# Mutational analysis of a nanobody against a bacterial nucleotidyltransferase domain

The target was a bacterial polymerase beta nucleotidyltransferase domain-containing protein, possibly represented here by a single domain: MAIEERIRRQIMEIMRKNPEVLRVTLFGSRARGDESARSDIDLAVKAPALSQRKWLELVMSLEQMDTLLPIDVVRWEEAPTDLKSKITQEGKVLYERS

The starting binder was a nanobody (VHH): EVQLVESGGGVVQPGGSLRLSCAASGFTLSNYDMYWYRQAAGIERELIAAIESSGSLDYVDSVKGRFTISRDNSENTMYLQMNSLRAEDTGLYYCARLIKRRYGDSPGVRARLSWGQGTLVTVSS

Modelled complex:
Amino acid sequence: MAIEERIRRQIMEIMRKNPEVLRVTLFGSRARGDESARSDIDLAVKAPALSQRKWLELVMSLEQMDTLLPIDVVRWEEAPTDLKSKITQEGKVLYERS
Amino acid sequence: EVQLVESGGGVVQPGGSLRLSCAASGFTLSNYDMYWYRQAAGIERELIAAIESSGSLDYVDSVKGRFTISRDNSENTMYLQMNSLRAEDTGLYYCARLIKRRYGDSPGVRARLSWGQGTLVTVSS
């Protein structure tokens, strides 16, 4: 399991508070399966309608989660094409709004 | 080591003024987007003011015209001048730095916030 279920659930709760969040993808070592116990949690967030203010509030909420693991976030809309391709290829979707 | 230290909080009457400071060490403050957040009891922190590395300023509506964010690059310090204070301004005030980190060949793509310990502002009669 690339992310502990308790951590995954907290991420989901934060993301669901923002209806503009359309998709959350885990990428990096935890998506590839080569992580250590202390590896960062790397998330890509697709939210084209999310304001900059709400984006910063979302980043704040993730930082304050009940975990010692560093959480880093990529705003999908700002990511370079090469990075989007890598995330698509290696990533695991944690959340997608229907 | 990287630190953000807030100061200048206190007890003030409605209509009063306070100036908060955020002293930065371990990095050059003007190279980063910097923010003030506040947290009232029982609610999540909220963004209230921003100063971008470019010098561009932004404020939430509830503080526009009353609060002024600024920085002094020679002191590596950010300020929040708070005027016409109201009871609803009571809370812990945090400064924050937006850190953008590399992933692979993509510089500056991963975002994280770094915080100070906060300074308490109490507005009461």

Residues are numbered sequentially along each chain, without an antibody numbering scheme. The site included a helical face (target R53, L56, V59, M60 and Q64), which met the binder's framework, CDR1 and the end of CDR3. Beside it, the backbone of target V73 paired with CDR3, and an acidic patch (target D40, D42 and D72) faced that loop's arginines. CDR3 also reached target F27, G28, R32, V74, P80, L83 and E90.

All structures and outcomes came from computational prediction, and none was measured in an experiment. Each round compared a variant with the current lead, the best design up to that point.

## Round 1: Y103R

Binder Y103, in CDR3, lay against target F27, G28 and L83 and hydrogen-bonded to R32 and E90. Y103R was predicted to destabilize the complex and was dropped. The variant could not be placed reliably, but arginine may be a poor substitute for an aromatic ring so near the positive charge of target R32.

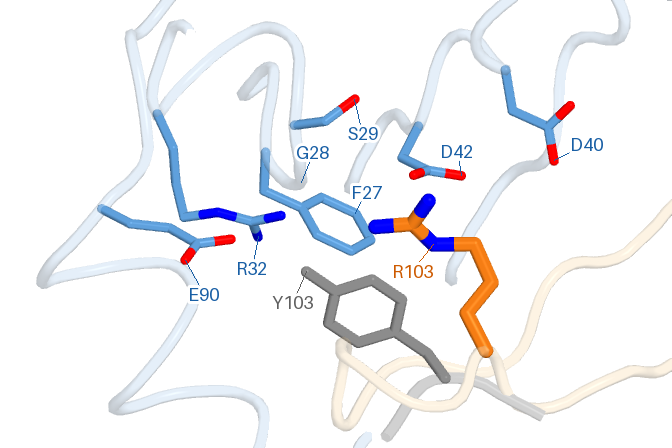
Y103R laid onto the earlier design's pose near target F27, R32 and E90, with the old side chain gray, the new one orange and target residues blue. These views use one predicted model apiece and draw its polar contacts as dashes; a bond that most other predictions lack is treated as absent in the text.

## Round 2: A111M

In CDR3, binder A111 met the target only through a backbone hydrogen bond with V73. Predicted binding was improved by A111M, which became the current lead. Methionine kept that bond and added packing against target W55 and V73, while binder L47 gained contact with target L56. The larger side chain probably covered nonpolar surface that alanine could not reach.

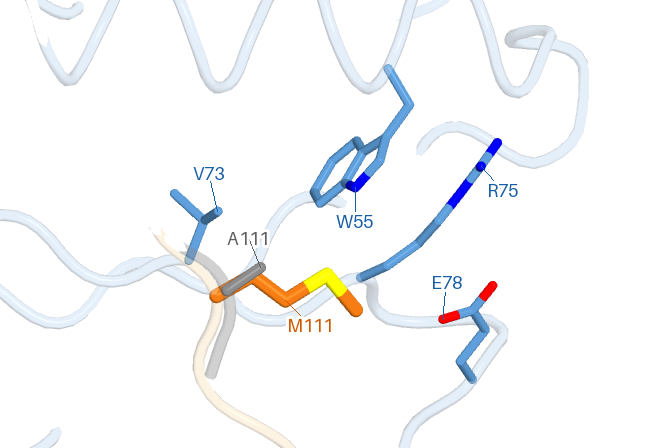
A111M beside target W55, V73, R75 and E78.

## Round 3: L113V

L113V shortened a CDR3 side chain that rested on target V59 and M60. Predicted binding was reduced, and the lead kept leucine. Valine touched the same residues, but binder R45 lost its contact with target M60, suggesting poorer packing around the helix in this background.

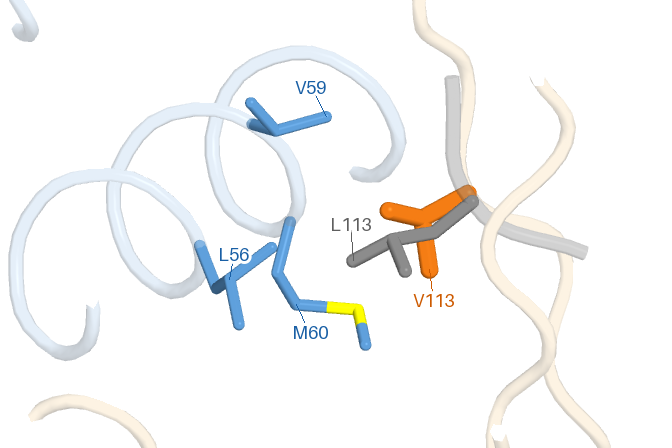
L113V with target L56, V59 and M60.

## Round 4: V109K

Binder V109, also in CDR3, sat against target V74, P80 and L83. V109K was predicted to destabilize the complex severely and was discarded. No dependable binding geometry emerged; a long, charged side chain presumably suited this hydrophobic patch poorly.

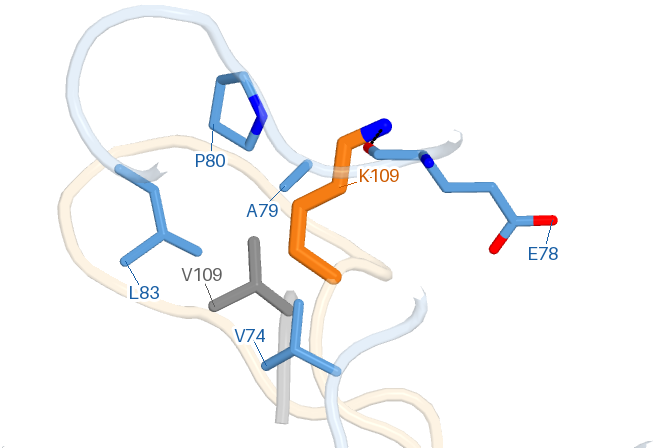
V109K near target V74, P80 and L83.

## Round 5: V109P

V109P put proline in place of the same valine on target V74, P80 and L83. Predicted binding fell sharply, so valine stayed. The binder's placement was uncertain. Although nonpolar, proline restricts the backbone and may have distorted the loop.

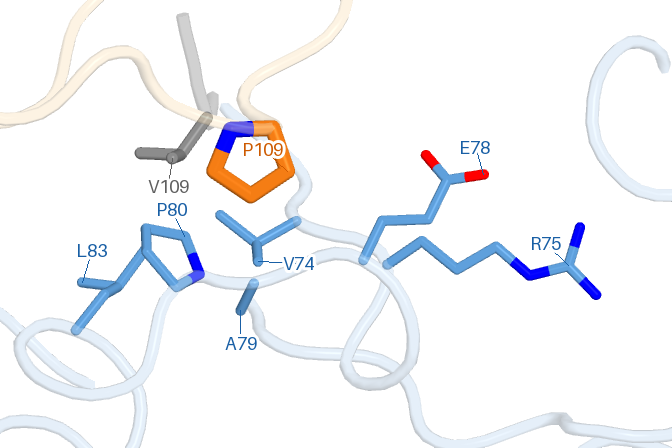
V109P near target V74, R75, P80 and L83.

## Round 6: R102G

Binder R102, in CDR3, had no persistent contact with the target. R102G was predicted to stabilize the complex and joined A111M in the current lead. Glycine made no lasting contact either. Binder R110 gained packing on target F27, while binder V60 and L98 lost contact with target R53 and L56, respectively. These shifts do not clearly explain the gain, although glycine may have let the loop settle more favorably.

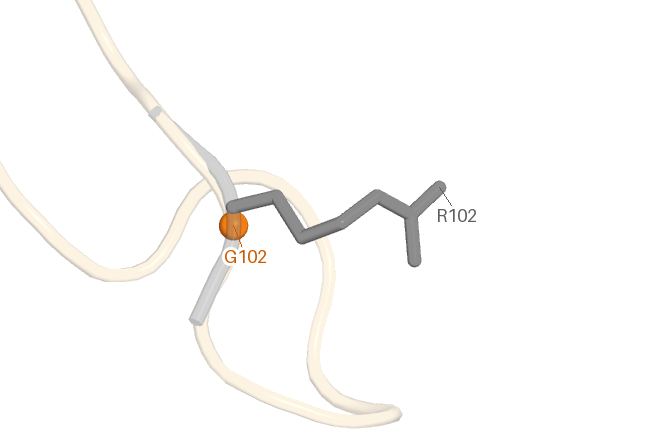
R102G, with no target residue close enough to be drawn.

## Round 7: R110Y

Binder R110, in CDR3, formed salt bridges with target D40, D42 and D72 and leaned on F27 and D72. With R110Y, predicted binding was greatly reduced, and the mutation was rejected. The complex could not be modelled confidently, probably because neutral tyrosine cannot balance the clustered negative charge.

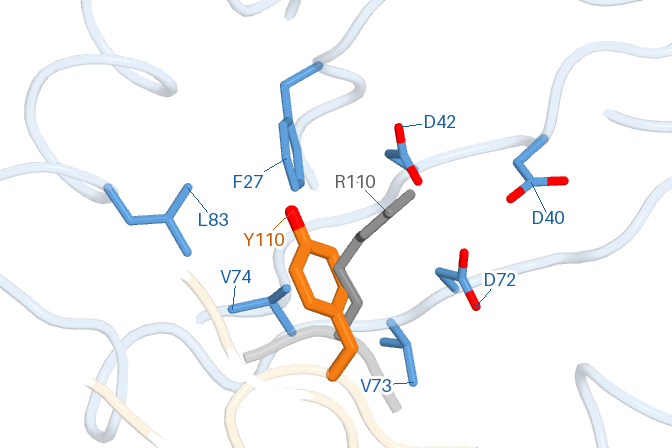
R110Y among target F27, D40, D42 and D72.

## Round 8: M111V+L113V

M111V+L113V changed two CDR3 residues. Binder M111 had touched target W55 and bonded to the V73 backbone, while binder L113 had covered target V59 and M60. The pair improved predicted binding, and both valines entered the current lead alongside R102G.

V111 kept the backbone bond and packed against target V59 and V73, and V113 contacted V59, M60 and E63. Binder Y37 and L47 gained contact with target E57, whereas binder S106 left target L83. Since L113V alone had been unfavorable beside M111, the two positions may be coupled, or M111V may have outweighed its cost. The gain could be assigned only to the pair.

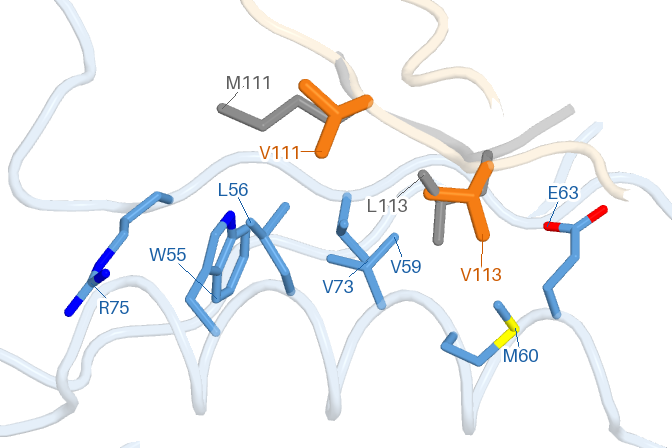
M111V+L113V with target W55, V59, M60, E63 and V73.

## Round 9: V109G+V113W

V109G+V113W removed a binder side chain that now touched target L83 and enlarged one that touched V59, M60 and E63. The combination was predicted to destabilize the complex strongly and was not kept.

G109 only grazed the target, and W113 lay on target L56, V59 and M60. Despite gains at binder L98 and R112, binder Y37 lost its hydrogen bond to the target L56 backbone and its contact with E57, and binder E44 lost its salt bridge to target K17. Lost packing at 109, crowding at 113, or both could have been responsible.

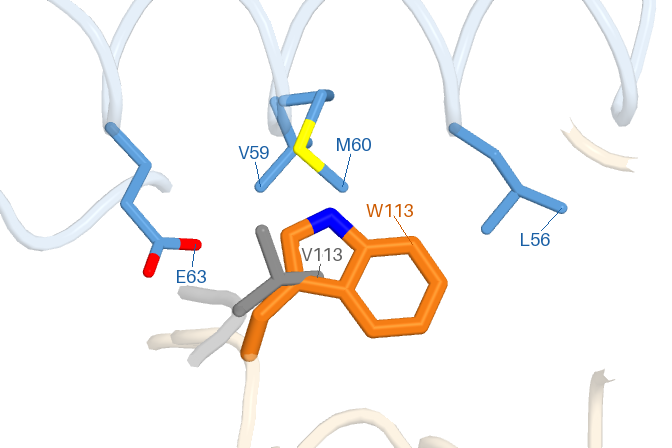
V113W with target L56, V59, M60 and E63.

## Round 10: V111A

V111A restored the starting residue where binder V111 contacted target V59 and V73. Predicted binding was reduced, so valine was retained. Alanine preserved the backbone bond to V73 but lost the side-chain packing. As in round 2, this position appeared to benefit from more nonpolar bulk than a methyl group.

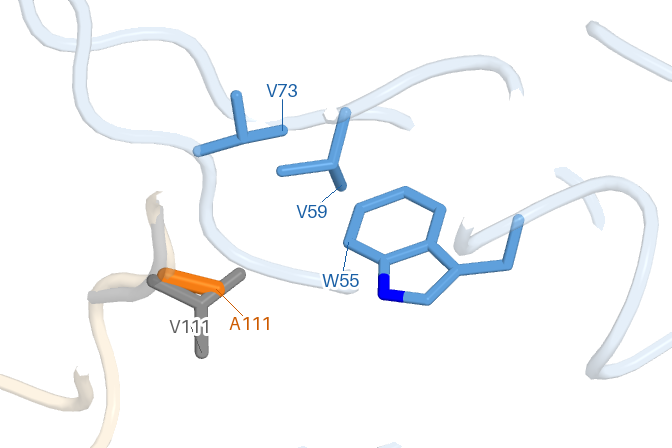
V111A beside target W55, V59 and V73.

## Round 11: V109E

V109E introduced a negative charge where binder V109 met target L83. A large loss of predicted binding left the lead unchanged. No reliable pose was obtained, as with lysine, suggesting that the patch disfavored charge of either sign.

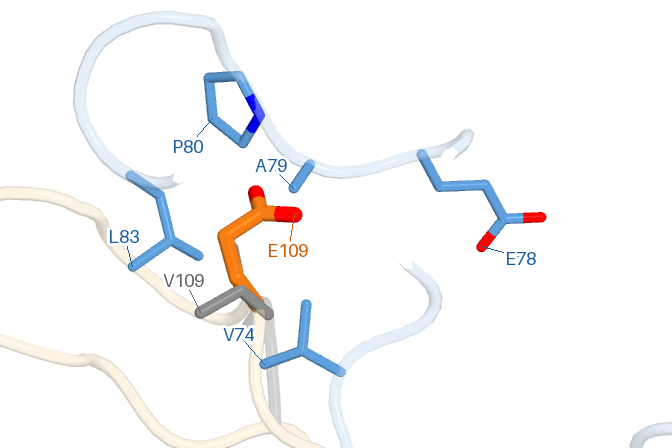
V109E near target V74, E78, P80 and L83.

## Round 12: V113A

V113A trimmed the binder side chain lying on target V59, M60 and E63. It was predicted to destabilize the complex markedly and was set aside. Alanine still reached M60 and E63 but not V59. Binder Y37 lost its hold on target L56 and E57, and binder R45 on target M60, although binder L98 and V109 gained contacts. Alanine was probably too small to keep the helix well seated against the framework.

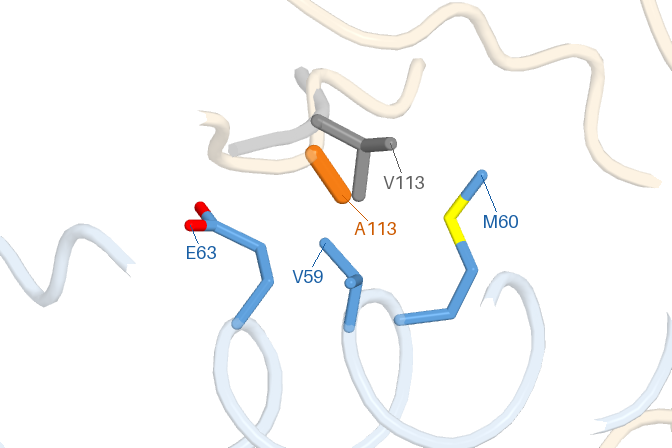
V113A with target V59, M60 and E63.

## Round 13: V109W

V109W placed a large aromatic group at the binder's contact with target L83. Predicted binding dropped steeply, and the variant was discarded. Its pose was unresolved, but the result suggested that hydrophobicity was insufficient without a compact shape.

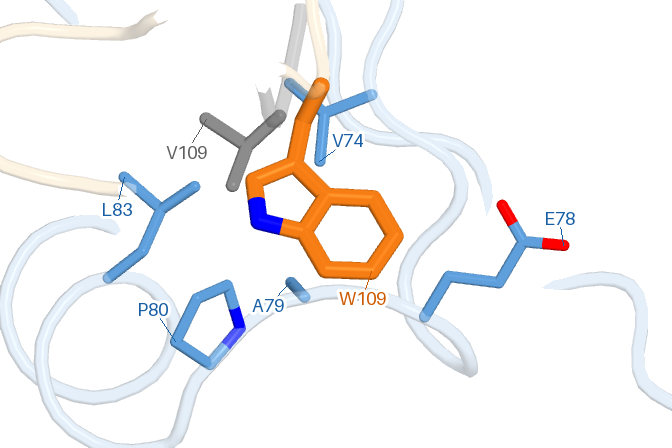
V109W near target V74, P80 and L83.

## Round 14: N31S+V113F

N31S+V113F altered binder N31, a CDR1 residue without lasting target contact, and V113, which touched target V59, M60 and E63. Predicted binding was greatly reduced, and neither mutation was carried forward.

S31 also lacked steady contact, while F113 kept V59 and M60 but lost E63. New contacts formed elsewhere, including a salt bridge from binder D58 to target R53, but binder Y37 and E44 lost the same interactions as in round 9. That recurrence pointed to aromatic bulk at 113 displacing the framework, although neither round isolated it.

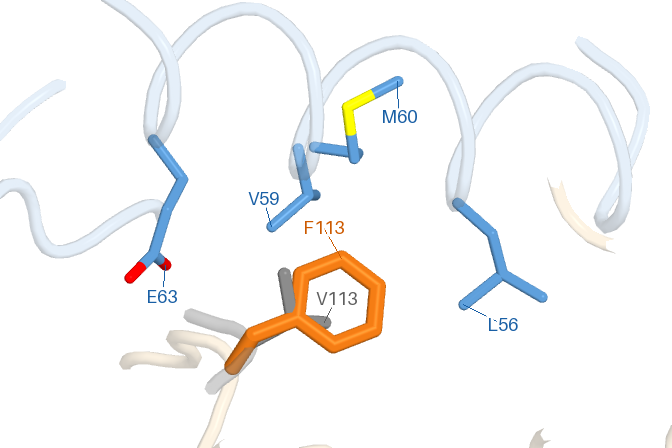
V113F with target L56, V59, M60 and E63.

## Round 15: V109D

V109D exchanged the binder valine on target L83 for aspartate. The mutation was predicted to destabilize the complex severely and was rejected. No trustworthy pose resulted. Because aspartate is close to valine in size, the cost of burying its charge was a likelier cause than crowding.

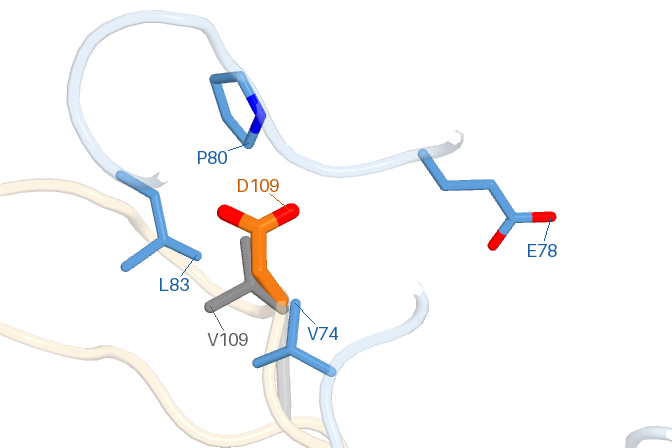
V109D near target V74, E78, P80 and L83.

## Round 16: R112W

Binder R112, in CDR3, formed a salt bridge with target D72. R112W sharply reduced predicted binding, so arginine remained. The variant could not be positioned with confidence. Tryptophan cannot form the salt bridge, and its bulk may also have disturbed the neighboring backbone pairing.

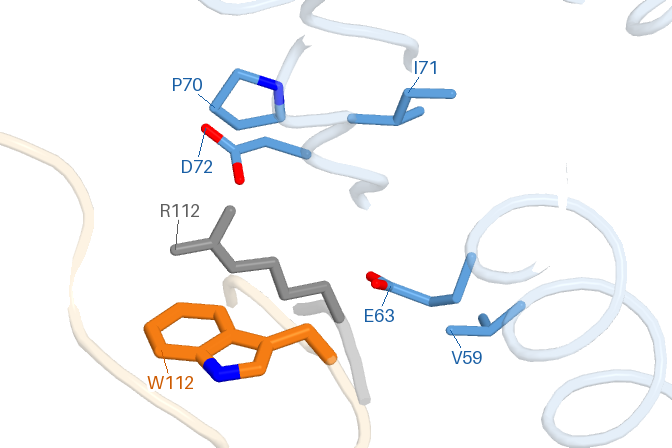
R112W near target P70, I71 and D72.

## Round 17: Y35V

Binder Y35, in CDR1, rested on target L56. Predicted binding was much weaker with Y35V, which was not adopted. Valine made no sustained target contact, and binder Y37 and V111 lost packing on target E57 and V73, respectively. New contacts at binder L98 and R112 did not compensate. The reach of the tyrosine ring probably helped to support the helix.

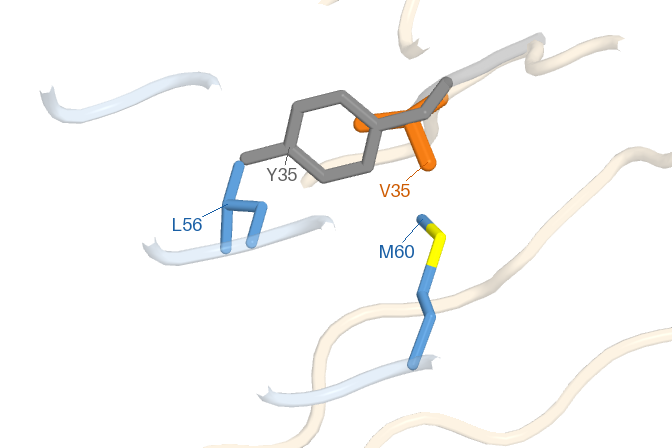
Y35V with target L56 and M60.

## Round 18: Y103F

Y103F removed the hydroxyl from binder Y103, which lay against target F27, G28, L83 and K86 and hydrogen-bonded to R32 and E90. The change was predicted to destabilize the complex strongly, and tyrosine was kept. Phenylalanine preserved the ring's packing but lost the hydrogen bonds, implying that these polar interactions were an important part of the residue's contribution.

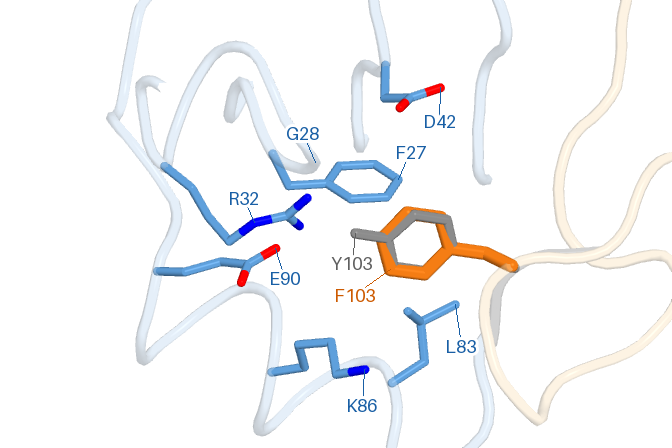
Y103F among target F27, R32, L83, K86 and E90.

## The final design and the preferences of the site

The best design, reached in round 8, carried R102G+A111V+L113V relative to the start: EVQLVESGGGVVQPGGSLRLSCAASGFTLSNYDMYWYRQAAGIERELIAAIESSGSLDYVDSVKGRFTISRDNSENTMYLQMNSLRAEDTGLYYCARLIKRGYGDSPGVRVRVSWGQGTLVTVSS

Its predicted binding was greatly improved over the starting design, and its interface was modelled with confidence.

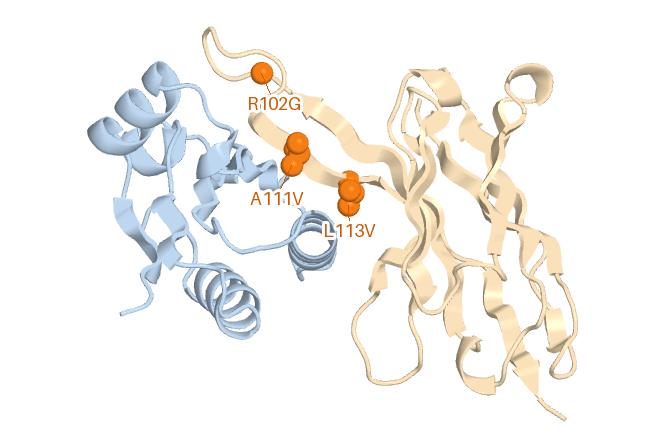
The final complex, with the target pale blue, the binder pale orange and the side chains that differ from the start shown as orange spheres.

The predictions favored a CDR3 that satisfied the target's polar groups. This meant arginines at binder 110 and 112 facing the acidic patch, and tyrosine at 103, with its ring on target F27 and L83 and its hydroxyl bonded to R32 and E90. Binder R101 also paired with the acidic patch but was never varied. At 102, which made no steady contact, glycine was preferred to arginine.

On the nonpolar surfaces, the predictions favored aliphatic side chains of moderate size. Valine at binder 109 outperformed every replacement tried. Position 111 paired with the target V73 backbone and did better with methionine or valine than with alanine. At 113, leucine was preferred beside M111, whereas the best design had valine at both positions. The target helix was further held by binder Y35 and by framework residues Y37, R45, L47 and W115, of which only Y35 was tested.

The predictions argued against charge, proline or a bulky ring at binder 109, aromatic replacements for R110 or R112, loss of the Y103 hydroxyl, a short side chain at 35, and alanine at 113. Glycine at 109 and aromatic residues at 113 also appeared unfavorable, although they were examined only in double mutants.